# Mutational analysis of a minibinder against a Streptomyces DUF952 domain-containing protein

The target was a DUF952 domain-containing protein from Streptomyces.

Target sequence: MIFHVVPLDDWLLAPDRPYSPRVLAEDGFIPCTADEQHALAVADTRFRAAVGPVMALMIDEQRLDARVRWEPAPLIYGRVNRSAVAGMLEVRRDAEGRALALALWS

Starting binder sequence: DVEEERERLERRLDEAWEDLVRFLRDNAKNGNPRAYFRIFFNGAPLPEATPLVEEFRSIIAELKALA

In silico complex, binder last:
Amino acid sequence: MIFHVVPLDDWLLAPDRPYSPRVLAEDGFIPCTADEQHALAVADTRFRAAVGPVMALMIDEQRLDARVRWEPAPLIYGRVNRSAVAGMLEVRRDAEGRALALALWS
Amino acid sequence: DVEEERERLERRLDEAWEDLVRFLRDNAKNGNPRAYFRIFFNGAPLPEATPLVEEFRSIIAELKALA
Repeated sequence: MIFHVVPLDDWLLAPDRPYSPRVLAEDGFIPCTADEQHALAVADTRFRAAVGPVMALMIDEQRLDARVRWEPAPLIYGRVNRSAVAGMLEVRRDAEGRALALALWS
Repeated sequence: DVEEERERLERRLDEAWEDLVRFLRDNAKNGNPRAYFRIFFNGAPLPEATPLVEEFRSIIAELKALA
């Protein structure tokens, strides 16, 4: 299970097509984390100014069409087929956008 | 005046988010929003969800324009 932090608005764009974030076009891969602790840190450092909910996608490597390389963190080299997403966690944030916890979406 | 509009949009965003989550929860096959969310976005989207998603995204776009 690998994790990818994304604003919910970006995830909801074109939901009938594979997920293709801007970072894939810019950098050639989608950065992920190996665990929830590192996903929370990414949310806290890179997503403080995000408008709306921020999510951590739980991605099953065995369901991905794209190749994953570990360098040393997991990187997805291609678009994410949405069937590879096993779940979502919401990043709980304070008024300043600090990432406090990951919570099951309920 | 801009601060009043931002606050109004933030309240609308909270309401739109709660409506979307409620819709997903009410339509989950086993009461699990995660399972329904996968069906909605990975296979057979329900047309009833499209207006909720569009409203949610529209409010975010307005908030970004104020920034």

All structures and effects described here are model-based predictions, and none was tested experimentally.

1. In a word, the prediction for p.Arg34Ile/p.Phe56Tyr/p.Arg57Lys was worse than for the starting design, the first incumbent. In that design, Arg34 in helix 2 lay against target Gly87 and Leu104, and Phe56 in helix 3 against target Leu8, Leu12 and Pro53. Arg57 formed a salt bridge and a backbone hydrogen bond with target Asp9. The mutant could not be placed reliably. A hydroxyl in a nonpolar patch or the loss of the guanidinium group may have been responsible.

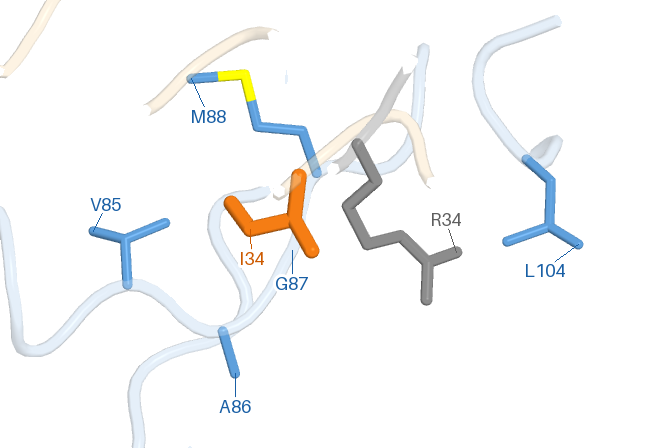
The p.Arg34Ile site, with the mutant laid onto the earlier pose, showing the old side chain in gray, the new in orange and target Val85 to Met88 and Leu104 in blue. The close-ups each come from a single predicted structure, whose polar contacts are dashed; only those that persist from model to model count as bonds in the text.

2. There was reason to expect that p.Trp17Met/p.Arg25His/p.Phe37Leu made binding neither stronger nor weaker. In helix 1, Met17 kept the tryptophan's contacts with target Leu8 and Trp105 but lost Pro53, while His25 gave up the hydrogen bond to the target's Ser106 backbone. In helix 2, Leu37 retained target Trp105 but not Trp11 or Met88. Neither aromatic side chain appeared essential, although new packing by binder Arg38 and Phe56 may have compensated.

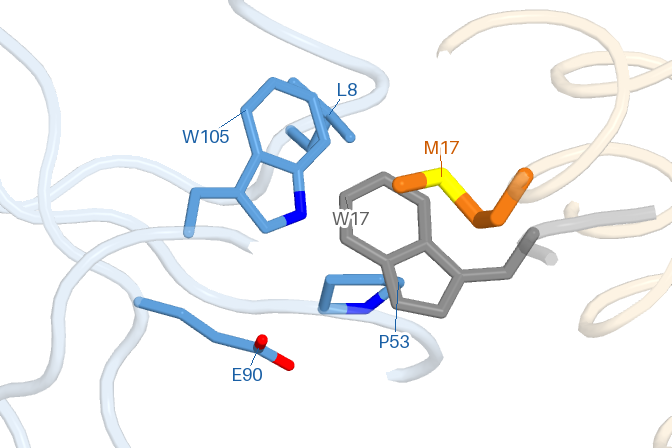
The p.Trp17Met site with target Leu8, Pro53, Glu90 and Trp105.

3. With p.Leu24Phe/p.Arg38His/p.Phe56Ala, predicted affinity decreased relative to the incumbent. Leu24 in helix 1 had rested on target Trp105, and Arg38 in helix 2 had hydrogen-bonded to the target's Val85 backbone. No dependable binding mode emerged. Removing the Phe56 ring from the target's leucines was a plausible cause, but it could not be separated from the other mutations.

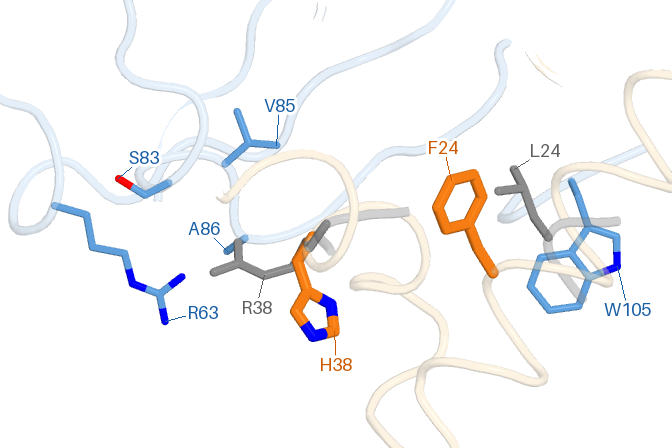
The p.Arg38His and p.Leu24Phe sites with target Arg63, Val85, Ala86 and Trp105.

4. As for p.Leu13Arg, the mutant was predicted to bind more loosely. The binder's Leu13, in helix 1, had only grazed target Gly52, yet with arginine the position of the binder became uncertain. So marginal a contact did not explain the result; a long, charged side chain may have fitted poorly there or disturbed the binder's own packing.

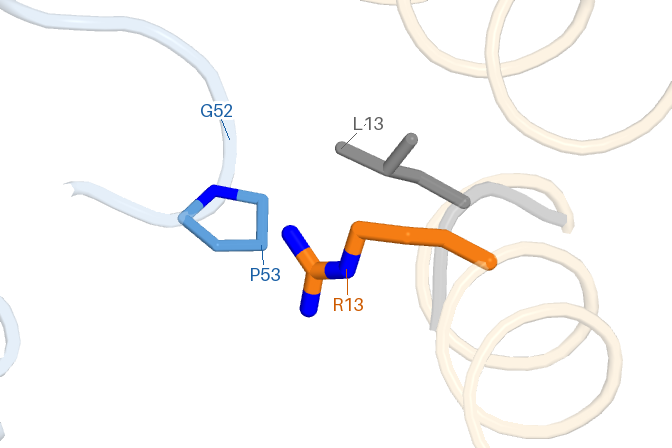
The p.Leu13Arg site with target Gly52 and Pro53.

5. The computed effect of p.Arg34Asn was best summed up as neutral. Asparagine preserved the contact with target Gly87 but no longer reached Leu104, and binder Arg57 lost its hydrogen bond to the target's Asp9 backbone. Position 34 apparently needed neither the length nor the charge of arginine. The starting design remained the incumbent.

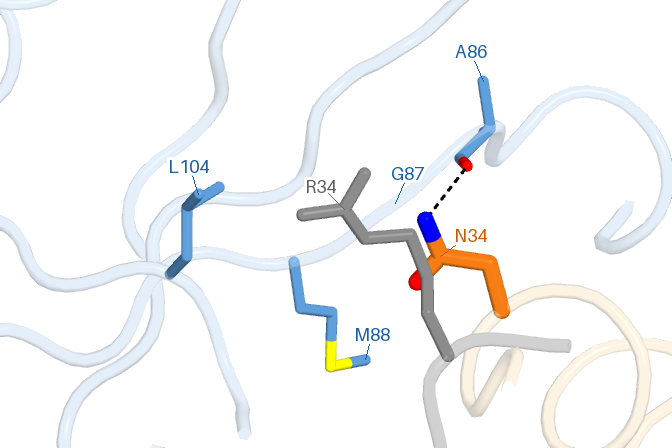
The p.Arg34Asn site with target Ala86, Gly87, Met88 and Leu104.

6. The mutant p.Asn42Trp/p.Arg57Met/p.Lys64Leu was expected to bind more weakly. Arg57 and Lys64, both in helix 3, had formed salt bridges with target Asp9, and the loop residue Asn42 had touched target Arg82. The new complex was not modelled with confidence. Nonpolar replacements could not pair with the carboxylate of Asp9, which offered a likely explanation, though the bulky tryptophan may also have contributed.

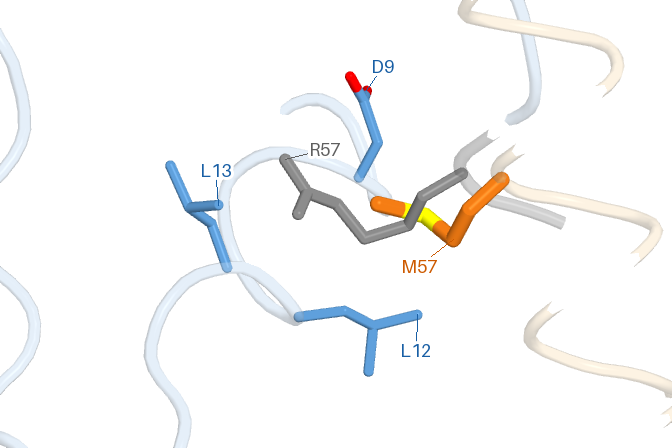
The p.Arg57Met site with target Asp9, Leu12 and Leu13.

7. For p.Asp1Ser/p.Leu24Ala/p.Asn42Ser, predicted affinity roughly matched that of the incumbent. The N-terminal residue made no lasting contact in either form, Ala24 no longer reached target Trp105, and Ser42 only brushed target Pro15 and Arg82. The binder shifted, so that its Phe40 took over from Phe37 against target Trp105 and gained a backbone hydrogen bond with target Trp11. This rearrangement may have offset the lost packing.

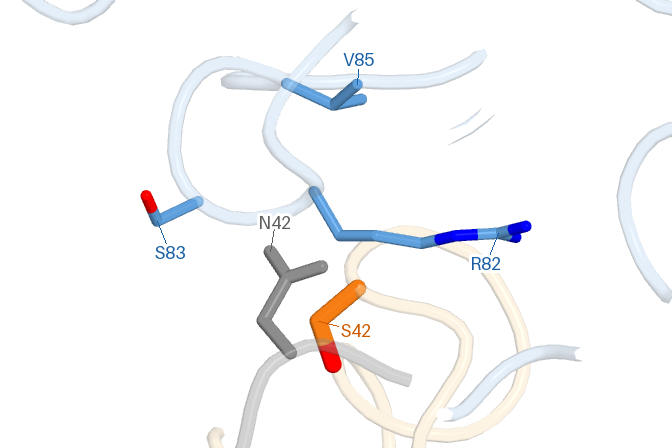
The p.Asn42Ser site with target Arg82, Ser83 and Val85.

8. Looser binding was predicted for p.Asn42Tyr/p.Arg57Tyr/p.Ile60Arg. Ile60 in helix 3 had sat against target Asp9 and Val51, and no reliable arrangement was found for the mutant. Tyrosine could not reproduce the salt bridge of Arg57, while Arg60 put a charge where a nonpolar side chain had met a valine. Either change, or the larger ring at position 42, could have been at fault.

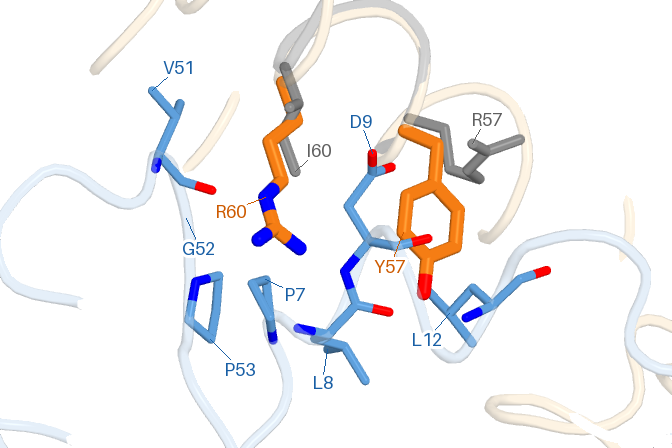
The p.Arg57Tyr and p.Ile60Arg sites, with the mutant laid onto the earlier pose, near target Asp9, Leu12, Val51 and Pro53.

9. The prediction for p.Trp17Lys came down to one word: better. Tryptophan had packed against target Leu8, Pro53 and Trp105, whereas lysine formed a salt bridge with target Glu90, despite the nearby positive charge of target Arg92. Binder Phe56 also gained contact with target Asp9. Charge pairing appeared more valuable here than nonpolar bulk, consistent with the earlier tolerance of methionine. This mutant became the incumbent.

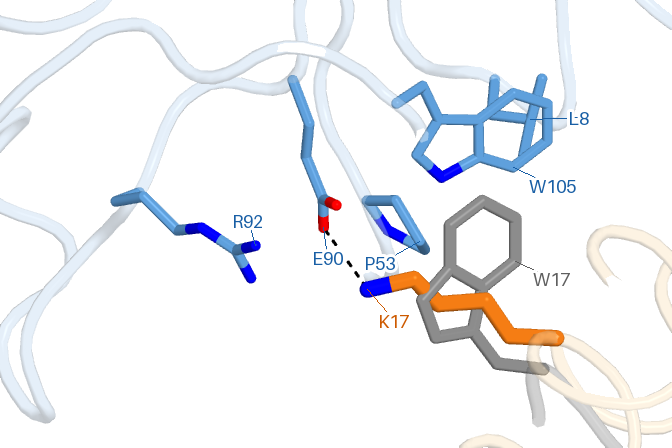
The p.Trp17Lys site with target Leu8, Pro53, Glu90, Arg92 and Trp105.

10. There were grounds to expect that p.Leu20Phe weakened binding. Both leucine and phenylalanine at this helix 1 position lay against target Trp105. In the mutant, binder Lys17 also reached that tryptophan, but Leu24 lost it, and Phe56 lost target Asp9. The larger ring may have displaced its neighbours instead of adding useful packing.

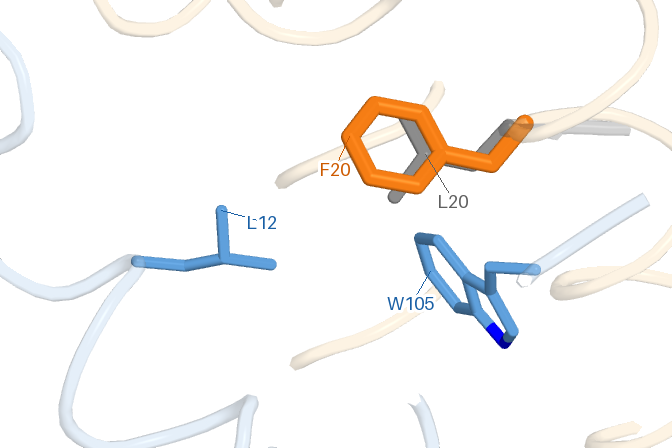
The p.Leu20Phe site with target Leu12 and Trp105.

11. With p.Leu20Lys/p.Ile39Tyr/p.Asn42Thr, predicted affinity fell far below that of the incumbent. Leu20 had contacted target Trp105 and Asn42 had contacted target Ser83, while Ile39 in helix 2 had no stable partner on the target. The mutant could not be positioned with any certainty. A long, positively charged side chain close to binder Lys17 may have been unfavorable, but its effect was not isolated.

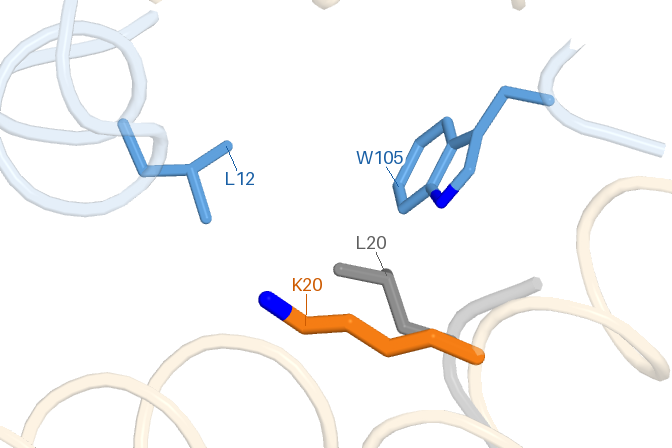
The p.Leu20Lys site, with the mutant laid onto the earlier pose, near target Leu12 and Trp105.

12. Regarding p.Ala35Leu, the mutant was predicted to bind much as the incumbent did. The alanine in helix 2 had made no consistent contact, and leucine only skimmed target Ala86, while binder Lys17 gained packing on target Trp105. The added nonpolar surface probably lay too far toward the edge of the interface to matter.

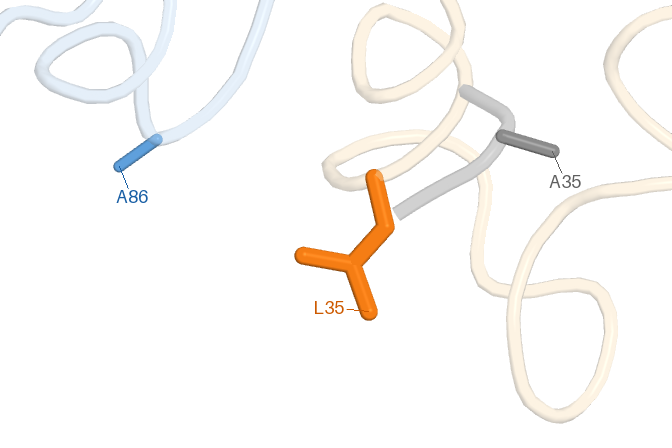
The p.Ala35Leu site and target Ala86, with the old binder laid onto the new pose.

13. Neutral was the word for the modelled effect of p.Leu20Asp/p.Phe37Trp/p.Pro45Asn. Asp20 replaced packing against target Trp105 with a hydrogen bond to it, suggesting that a compact polar residue could serve there. Phe37 had only lightly touched target Val85 and Ala86, and neither Trp37 nor either residue at loop position 45 held a contact. Elsewhere, gains and losses seemed to balance: binder Lys17 and Phe56 reached target Trp105 as Leu24 left it, and Phe56 lost target Asp9 and Pro53.

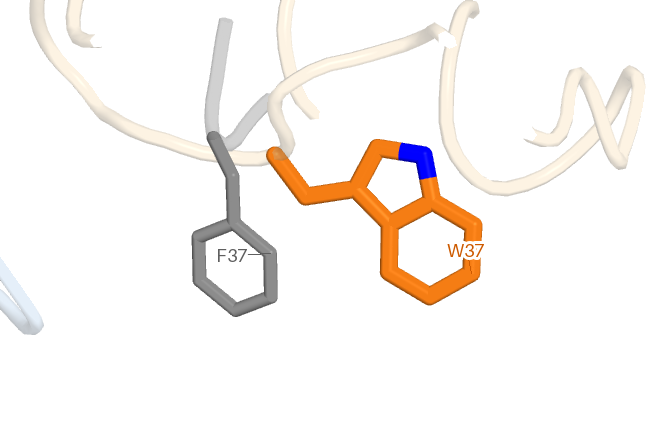
The p.Phe37Trp site, with the old binder laid onto the new pose and no target residue near enough to be drawn.

14. There was reason to expect stronger binding from p.Val21Ile/p.Arg34Asn/p.Ile60Met. Ile21 in helix 1 kept the valine's contact with target Trp105. Asn34 touched target Gly87, whereas Arg34 had no steady partner in the incumbent. Met60 retained target Asp9 and Val51 and extended to Gly52. Binder Lys17 and Pro33 also gained packing on target Trp105, although binder Leu63 lost target Val51. Since p.Arg34Asn had been neutral in the starting design, the nonpolar replacements may have mattered more, but neither was tried alone. All three mutations were carried forward.

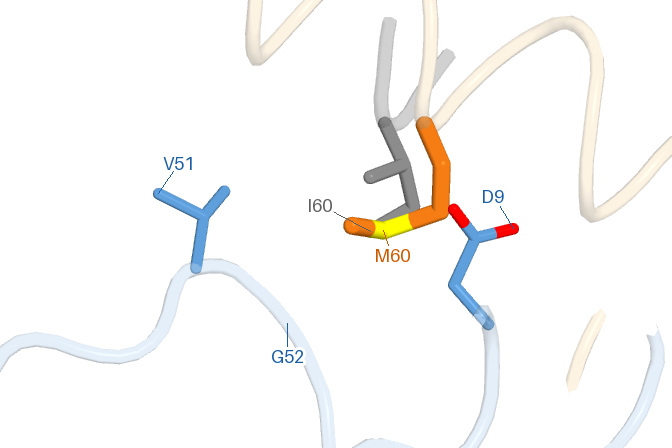
The p.Ile60Met site with target Asp9, Val51 and Gly52.

15. With p.Tyr36Ser/p.Leu46Lys/p.Thr50Leu, predicted affinity increased relative to the incumbent. Position 36 in helix 2 and position 46 in the loop made no sustained contact before or after mutation, and Leu50 in helix 3 gained only a glancing one with target Pro15. The contacts did not account for the improvement, which may have arisen within the binder itself. This mutant became the incumbent.

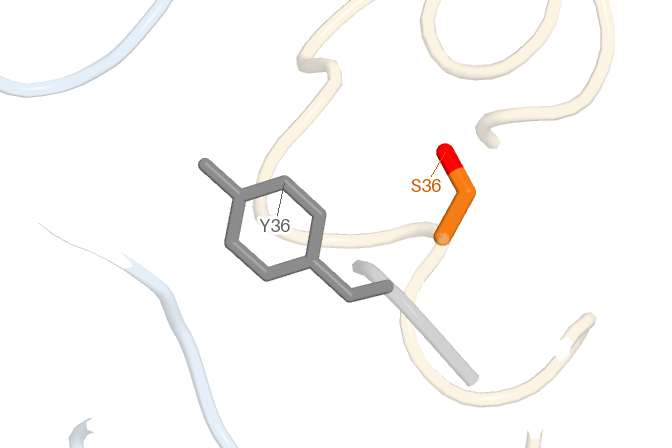
The p.Tyr36Ser site, with the old binder laid onto the new pose and no target residue within drawing range.

16. As to p.Arg38Met/p.Phe41Tyr/p.Arg57Lys, the prediction was for looser binding. Met38 removed a like-charge pairing with target Arg63 but also the packing against it, and Tyr41 in the loop lost a faint contact with target Arg82. Lys57 still lay on target Leu12 and Leu13 and hydrogen-bonded to the latter's backbone, but it lost both the salt bridge and the hydrogen bond to target Asp9. Binder Asn34 also lost its hydrogen bond to the target's Met88 backbone. Positive charge alone thus seemed insufficient at position 57, although the accompanying mutations left this uncertain.

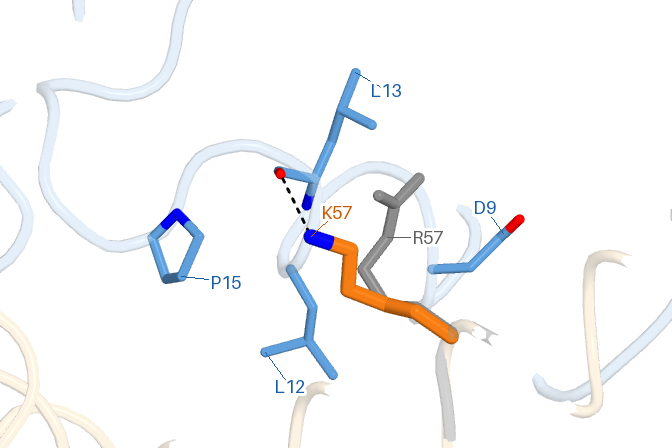
The p.Arg57Lys site with target Asp9, Leu12, Leu13 and Pro15.

17. In a word, p.Glu7Ala/p.Ala49Phe/p.Met60Val was predicted to be neutral. Position 7 in helix 1 stayed out of contact, and Phe49 in helix 3 just reached target Leu12. The shorter Val60 kept target Asp9 but lost Val51 and Gly52, and binder Asn34 lost its hydrogen bond to target Met88. Binder Leu63 regained target Val51, perhaps compensating for the methionine. The incumbent was retained.

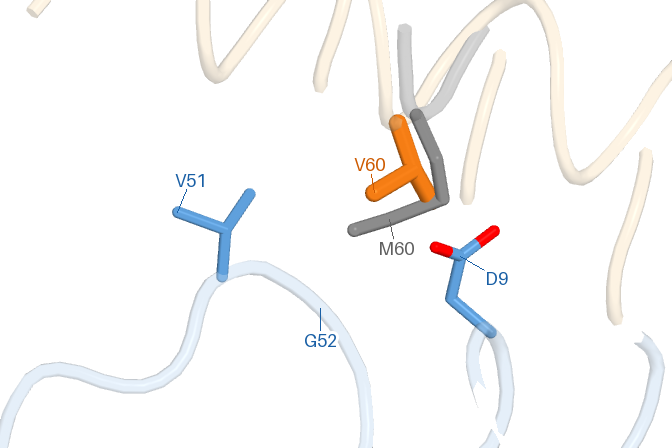
The p.Met60Val site with target Asp9, Val51 and Gly52.

The best design overall was mutant 15, which carried p.Trp17Lys/p.Val21Ile/p.Arg34Asn/p.Tyr36Ser/p.Leu46Lys/p.Thr50Leu/p.Ile60Met. It was predicted to be far better than the starting design, and its interface was modelled with confidence.

Final binder sequence: DVEEERERLERRLDEAKEDLIRFLRDNAKNGNPNASFRIFFNGAPKPEALPLVEEFRSIMAELKALA

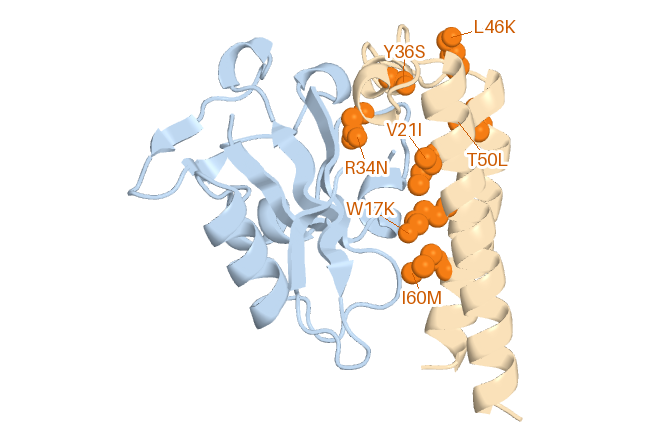
The final complex, with the target in pale blue, the binder in pale orange and the side chains that differ from the start as orange spheres.

The predictions favored a binder with positive charges facing two acidic residues of the target. Lysine at binder position 17, paired with target Glu90, was the only improvement traced to a single mutation. Arg57 and Lys64 engaged target Asp9, and every mutant lacking Arg57 fared worse, though each carried other mutations.

Around these salt bridges, the predictions favored nonpolar packing: Phe56 against target Leu8, Leu12 and Pro53, an aliphatic residue at position 60 near target Asp9 and Val51, and Ile21, Leu24 and Pro33 against target Trp105. Binder Asn34 added hydrogen bonds to the target backbone at Met88 and Trp105, while positions 24, 25 and 37 tolerated substitution in some combinations. The clearest changes to avoid were arginine at binder position 13 and phenylalanine at position 20. On the weaker evidence of combined mutations, the predictions also disfavored replacing Arg38, Phe56 or Arg57, or introducing lysine at position 20, a large aromatic residue at position 42 or arginine at position 60.